# Editing a nanobody against dynein light chain

Target, dynein light chain from Strongyloidea (possibly one domain of it): MNFASRRKMSARRRESRRWRDPLEKALRPENILLKETNASKAKASDAILLLGRAIEECGIENEIATFLKKKFDEKHGDTWQCIVGRNFGMHLDCVEFIHMYISKISILLFRC

Starting binder, a 121-residue nanobody: QVQLVESGGGLVQAGGSLRLSCTASGYTSSIQALAWYRQAPGKERELVAAIYRQGVEVYADSVKGRFTISRDNTKNTVSLQMDSLKPEDTAVYYCNARTLDRETLLAEHFWGQGTQVTVSS

Predicted structure:
């Protein structure tokens, strides 16, 4: 019964919340997919776990990007960048990147 | 459609080891990740470990260093080596396949029937 309104972004309940369109139902850590990476398997594993945590704790896409970037800077050194969005094109020459998606949301975490 | 069959569960003393195995059949080329989940009585199902088709492994904090997920060269069988087992690891363990529906780009999940693991003191 944690059906409290999602407008309370500090409240955290998402599981069994139920007022959502189909894309909201897909926004669960178990639905994360790894598209492509040239980073180490350890970094990619960290990114997947952190994205799962971000989905549960953050309310909007730029909060997710900020969360991932900051955690990666703390653990893996400066300076990471993160883009979260639905439909974007990109071409980047990066040293390391991890490209994930969940539903139709794409997450690119990278360092140049 | 993907079908999953688990094996390897049983009763083991604390400190012991078990190896779970899961064989996938059907449309296995669509599998993006294979995983083990577990559910203890009165608790929600939780992720134990996953292996993505790129070879990236993910573990729950409670099992890191004790459990190892692996996938064979054909990518049709996933195993979970469980070492240093504790009574807290007692649960039904479920194999899971995460596929991509190419038309909707949404993840789809397929589940095995579960295998019981019981760790006695």
């Amino acid at each position: 019964m944690n059906f409290a309104s999602r407008r309370k972004m500090s409240a955290r309940r998402r599981e069994s919340r139920r007022w959502r369109d189909p894309l909201e139902k897909a926004l669960r850590p178990e639905n994360i997919l790894l598209k492509e990476t040239n980073a180490s398997k350890a970094k990619a594993s960290d990114a997947i776990l952190l994205l799962g945590r971000a989905i549960e704790e953050c309310g909007i896409e730029n909060e997710i990007a900020t969360f991932l970037k900051k955690k990666f800077d703390e653990k893996h050194g400066d300076t990471w960048q993160c883009i979260v969005g639905r439909n974007f094109g990109m071409h980047l020459d990066c040293v390391e990147f991890i490209h994930m998606y969940i539903s139709k949301i794409s997450i690119l975490l990278f360092r140049c | 459609q993907v079908q999953l069959v688990e094996s390897g569960g049983g009763l083991v003393q604390a400190g012991g080891s078990l190896r779970l195995s899961c064989t996938a059949s059907g449309y296995t080329s669509s599998i993006q990740a294979l995983a083990w989940y577990r559910q203890a009585p009165g608790k929600e199902r939780e992720l134990v470990a996953a292996i993505y088709r790129q070879g990236v492994e993910v573990y729950a904090d409670s099992v890191k260093g004790r459990f190892t997920i692996s996938r064979d060269n054909t990518k049709n069988t996933v195993s979970l080596q469980m070492d240093s087992l504790k009574p807290e690891d007692t649960a039904v363990y479920y194999c899971n396949a995460r596929t991509l529906d190419r038309e909707t780009l949404l993840a789809e999940h397929f589940w095995g029937q579960g295998t019981q693991v019981t760790v006695s003191s």

The site follows the target from helical E30 and N31 through I32 into a strand beginning at L33, beside a helix bearing A44, S45, I48 and L49. The binder's CDR2 spans strand and helix, CDR1 meets target L33, and CDR3 covers target E30 to L33 and reaches S103.

Nothing here was made or tested; structures and outcomes alike are computed. Numbering is sequential along each chain, without an antibody scheme. Every edit is to the binder, and each candidate is built from and compared with the reference, the best design so far.

## CDR2 and its neighbours

Does the candidate with Y52->K, G55->L and Y59->T bind the target more tightly than the reference?

Prediction: No, far more weakly. Binder Y52 hydrogen-bonds to the backbone of target I32 and rests against L33, L34 and I48, while binder G55 and Y59 only graze the target. The candidate has no reliable pose, but a charged lysine plausibly suits that hydrophobic patch poorly.

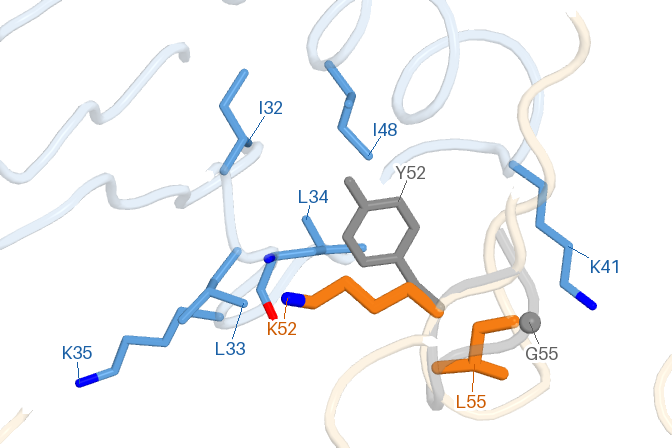
Y52->K and G55->L laid onto the earlier pose, with old side chains gray, new ones orange, and target residues including L34, K41 and I48 blue. These views use one predicted model apiece and draw its polar contacts as dashes; only those that persist from model to model count as bonds in the text.

Do Y52->F and V58->A leave binding better or worse?

Prediction: Worse. Without the hydroxyl, binder F52 loses the hydrogen bond, and it also leaves target L33. Binder V58 touches target S45, I48 and L49, whereas alanine reaches only L49. Either loss could matter.

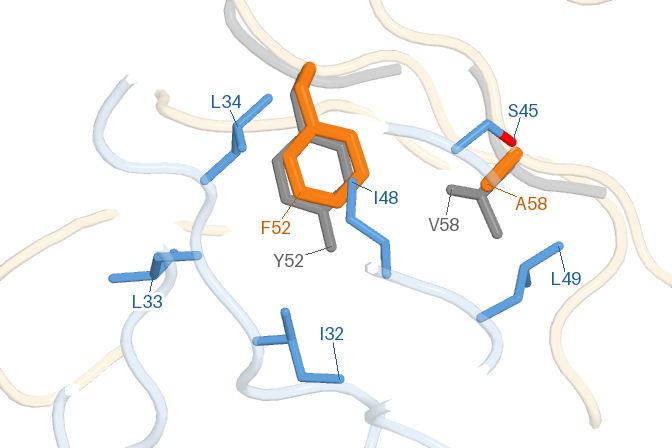
Y52->F and V58->A with target I32, L34, S45, I48 and L49.

Do Y52->V, Y59->D and L106->Y make the binder stickier?

Prediction: No, far less sticky. No dependable pose emerges. Valine may be too short to bridge target L34 and I48, though the new charge at binder 59 or the ring replacing binder L106, beside target S103, could contribute.

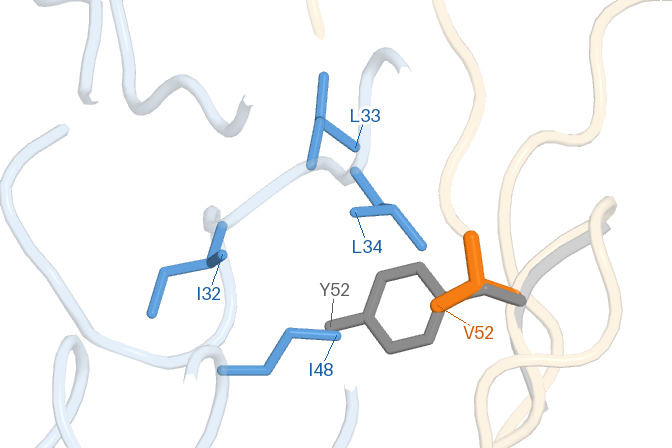
Y52->V laid onto the earlier pose, with target I32, L33, L34 and I48.

Do G55->D and L105->G tighten binding?

Prediction: No, it is essentially unchanged. The binder adopts a different pose, with position 55 skimming target R86 and S103 instead of K41. Binder 105 gives up its faint contact with target S103. The starting design remains the reference.

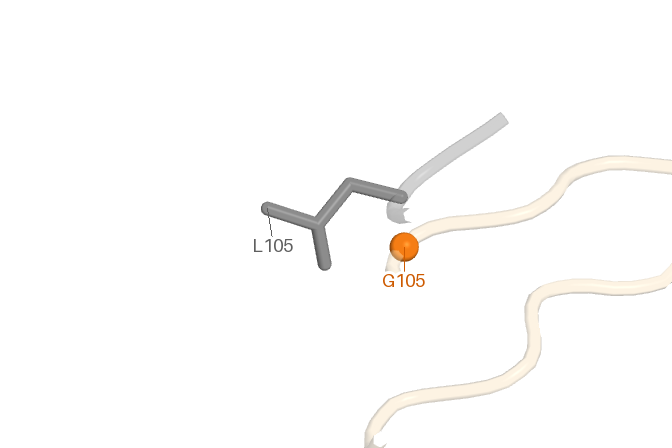
L105->G, with the old binder laid onto the new pose and no target residue close enough to draw.

## The target's strand and flanking helices

Is binding better or worse with Q32->E, A33->V and R53->K?

Prediction: Better. Binder E32 lies against target L33 as glutamine does, V33 adds a light touch there, and position 53 still has no steady contact. These small differences do not explain the gain. All three edits enter the reference.

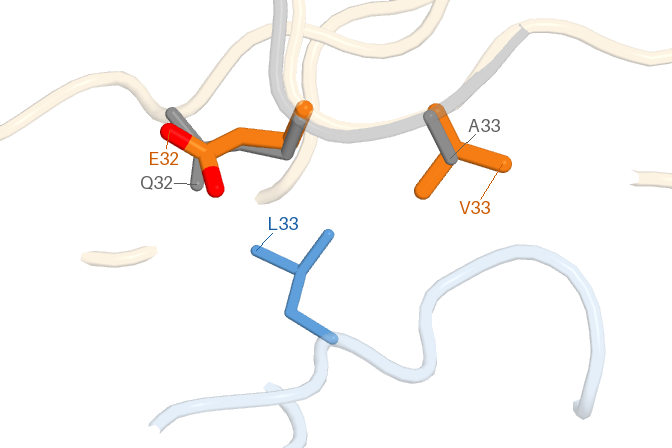
Q32->E and A33->V beside target L33.

Do V58->T and L105->G make the binder stickier?

Prediction: Yes, stickier. Threonine keeps valine's branched shape and its contacts with target S45, I48 and L49. Binder 105 stops pressing on target K104, while binder R98 gains target N31 and binder L106 gains target L23. Glycine may let CDR3 settle, although neither edit is isolated. Binder Y52 loses its hydrogen bond, so that bond appears dispensable. Both edits carry forward.

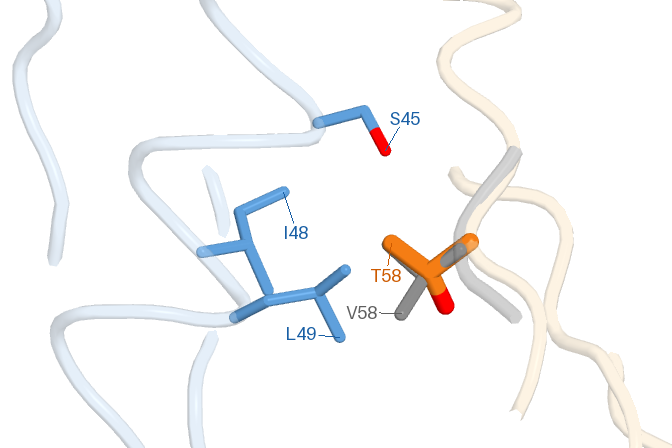
V58->T against target S45, I48 and L49.

Does the candidate with E32->F and Q54->F bind more tightly?

Prediction: No, far more weakly. Binder F32 still meets target L33, but F54 cannot make glutamine's hydrogen bond to the target L34 backbone and rests on E36 instead. The pose shifts, and binder Y52 and R98 both leave target L33. The rings may be too bulky for this strand edge.

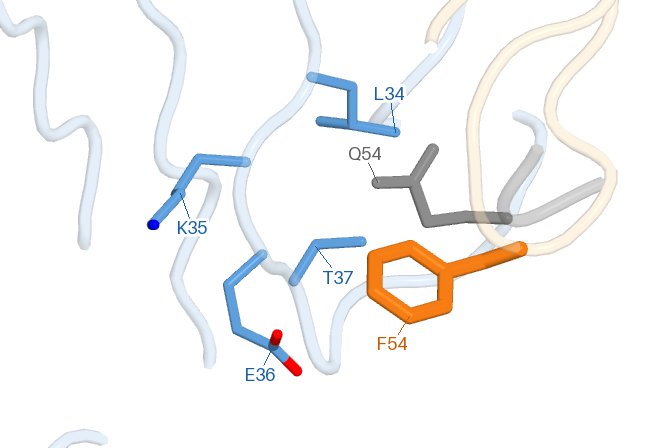
Q54->F beside target L34, K35, E36 and T37.

Do R98->W and L100->I leave binding better or worse?

Prediction: Worse. Binder I100 preserves leucine's contacts with target L33 and Y101. Tryptophan, however, loses binder R98's hydrogen bonds to the backbone of target E30 and I32, along with its L33 contact. That is the likelier cause, since arginine can donate to several carbonyls at once.

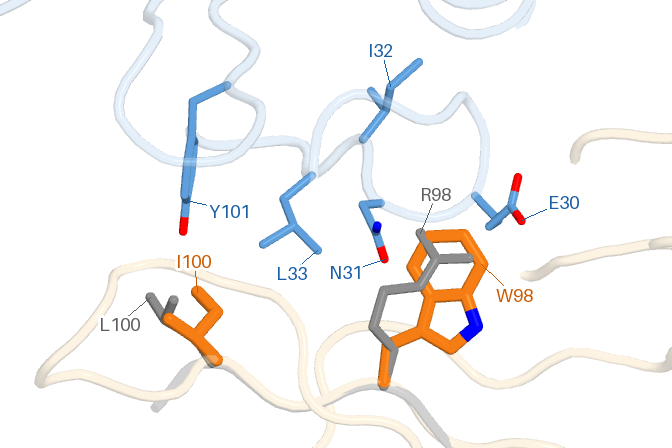
R98->W and L100->I with target E30, N31, I32, L33 and Y101, the old binder laid onto the new pose.

Do T58->I and E103->P make the binder stickier?

Prediction: No, about equally sticky. Binder I58 covers the same three helix residues, and binder 103 stays clear of the target. Binder Y52 regains its hydrogen bond while L106 loses target L23. The threonine hydroxyl seems unnecessary, but the reference stays.

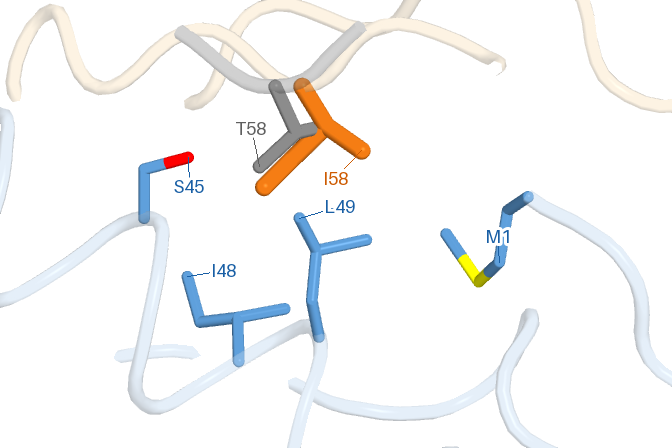
T58->I with target M1, S45, I48 and L49.

## The rim of the interface

Do G55->D and R102->E give tighter binding?

Prediction: Yes, tighter. Binder D55 only brushes target K41, and binder 102 has no steady contact before or after. Binder Q54 moves its hydrogen bond from the backbone of target L34 to that of T37, and binder K53 approaches the like-charged target K35. A more negative binder may suit the site's lysines, but the contacts do not settle this. Both edits join the reference.

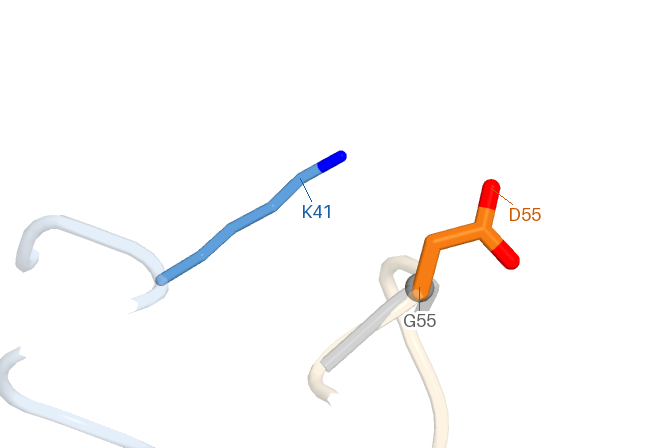
G55->D near target K41.

Is binding better or worse with E32->N and V33->F?

Prediction: Much worse. Both new side chains lie against target L33, and binder E102 even gains a salt bridge with target K35. Yet binder L106 and A107 lose target L23 and N31. The larger ring may displace CDR3, or the lost charge at binder 32 may matter.

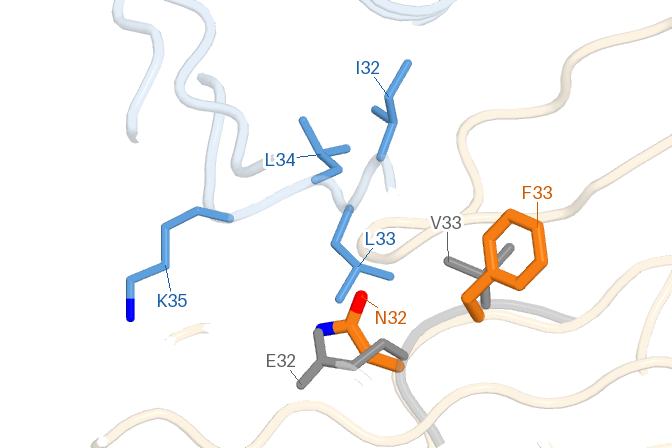
E32->N and V33->F with target I32, L33, L34 and K35.

Do D55->N and Y59->F make the binder stickier?

Prediction: No, about equally sticky. Binder N55 skims target K41 just as aspartate does, and F59 gives up a marginal contact with target L49. This argues against an essential charge at binder 55. The reference is unchanged.

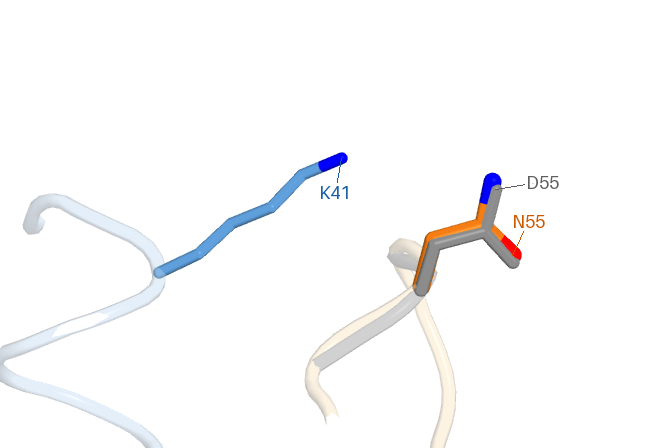
D55->N near target K41.

## CDR2 together with the CDR3 loop

Does the candidate with Y52->L, R98->Y and G105->I bind more tightly?

Prediction: No, more weakly. Binder L52 keeps target L34 and I48, but Y98 loses both of arginine's backbone hydrogen bonds, as tryptophan does. Binder I105 finds no steady contact, and L100 leaves target L33. The repeated loss at 98 suggests that a ring cannot replace arginine.

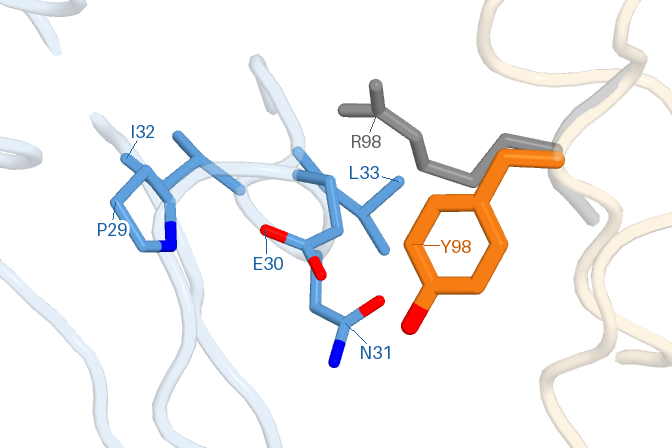
R98->Y with target P29, E30, N31, I32 and L33.

Do D55->S, Y59->I and G105->L leave binding better or worse?

Prediction: Much worse. Binder 55 and 59 remain peripheral. Binder L105 presses on target K104, while L100 loses target Y101 and Q54 switches its hydrogen bond back to target L34. Bulk at 105 may disturb how the loops sit.

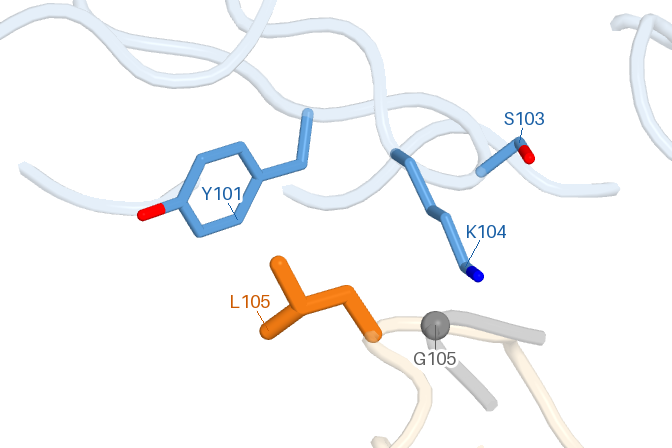
G105->L beside target Y101, S103 and K104.

Do T58->L and G105->L make the binder stickier?

Prediction: No, far less sticky. Binder L58 retains the helix contacts, and L105 now leans on target Y101. Binder R98 loses target N31, and Q54 again trades target T37 for L34. The shared leucine at 105 is suspect, though leucine's shape at 58 may also fit poorly.

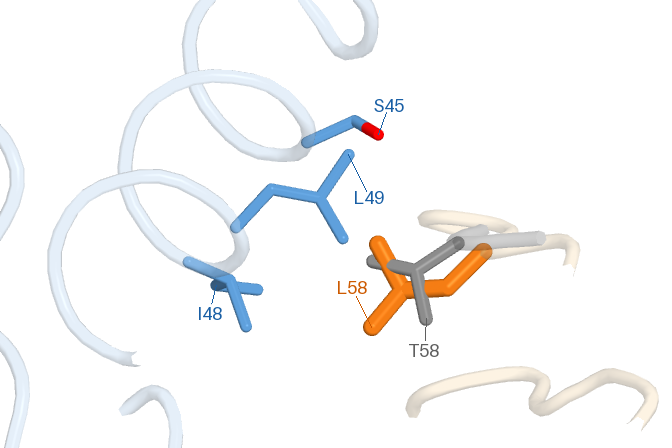
T58->L against target S45, I48 and L49.

Do V56->G and G105->I tighten binding?

Prediction: No, binding is far weaker. Binder V56 nestles among target L34, K41, A44 and S45, and glycine removes that side chain entirely. An unfilled gap is a plausible cause, but with no trustworthy pose and a second edit it remains an inference.

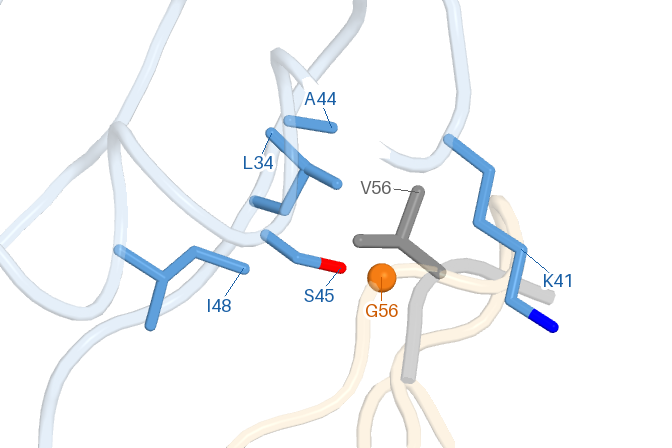
V56->G with target L34, K41, A44, S45 and I48.

Is binding better or worse with Y52->L, G105->N and L106->M?

Prediction: Much worse. Binder L52 still reaches target L34 and I48, and N105 only grazes target S103. Binder M106 exchanges leucine's packing against target L23 for glancing contacts with A26 and S103, while binder V56 loses target K41. Several small losses may add up.

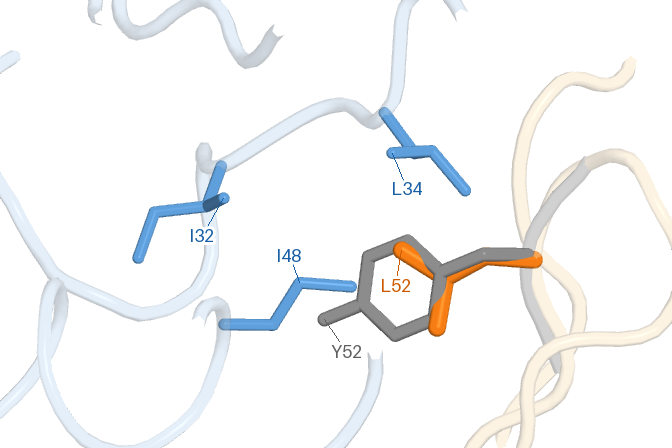
Y52->L with target I32, L34 and I48.

## What this target wants

The best design carries Q32->E, A33->V, R53->K, G55->D, V58->T, R102->E and L105->G. It is predicted to bind far better than the start, with a confidently modelled interface.

Final sequence: QVQLVESGGGLVQAGGSLRLSCTASGYTSSIEVLAWYRQAPGKERELVAAIYKQDVETYADSVKGRFTISRDNTKNTVSLQMDSLKPEDTAVYYCNARTLDEETGLAEHFWGQGTQVTVSS

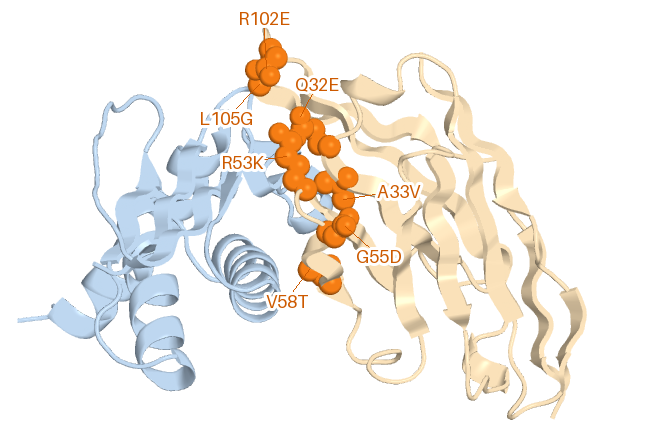
The final complex, with the target pale blue, the binder pale orange and side chains that differ from the start as orange spheres.

Most edits come in groups, so individual preferences are inferred. Across the target's strand and helix, the predictions favor tyrosine at binder 52, valine at 56 and a beta-branched residue such as threonine or isoleucine at 58, together covering target L34, A44, S45, I48 and L49.

They also favor hydrogen bonds to the target's backbone, from binder R98 to E30 and I32 and from binder Q54 to the strand. Binder E57 and H109, never edited, add bonds to target S45 and N31. In CDR3, aliphatic side chains at 100 and 106 meet target L33, Y101 and L23, and glycine is preferred at 105 once the other edits are in place.

At the rim, the best design has acidic residues at binder 32, 55 and 102, though asparagine serves about equally at 55. The predictions argue against rings at binder 32, 33, 54 and 98, shrinking 52, 56 or 58 to a small side chain, and restoring bulk at 105.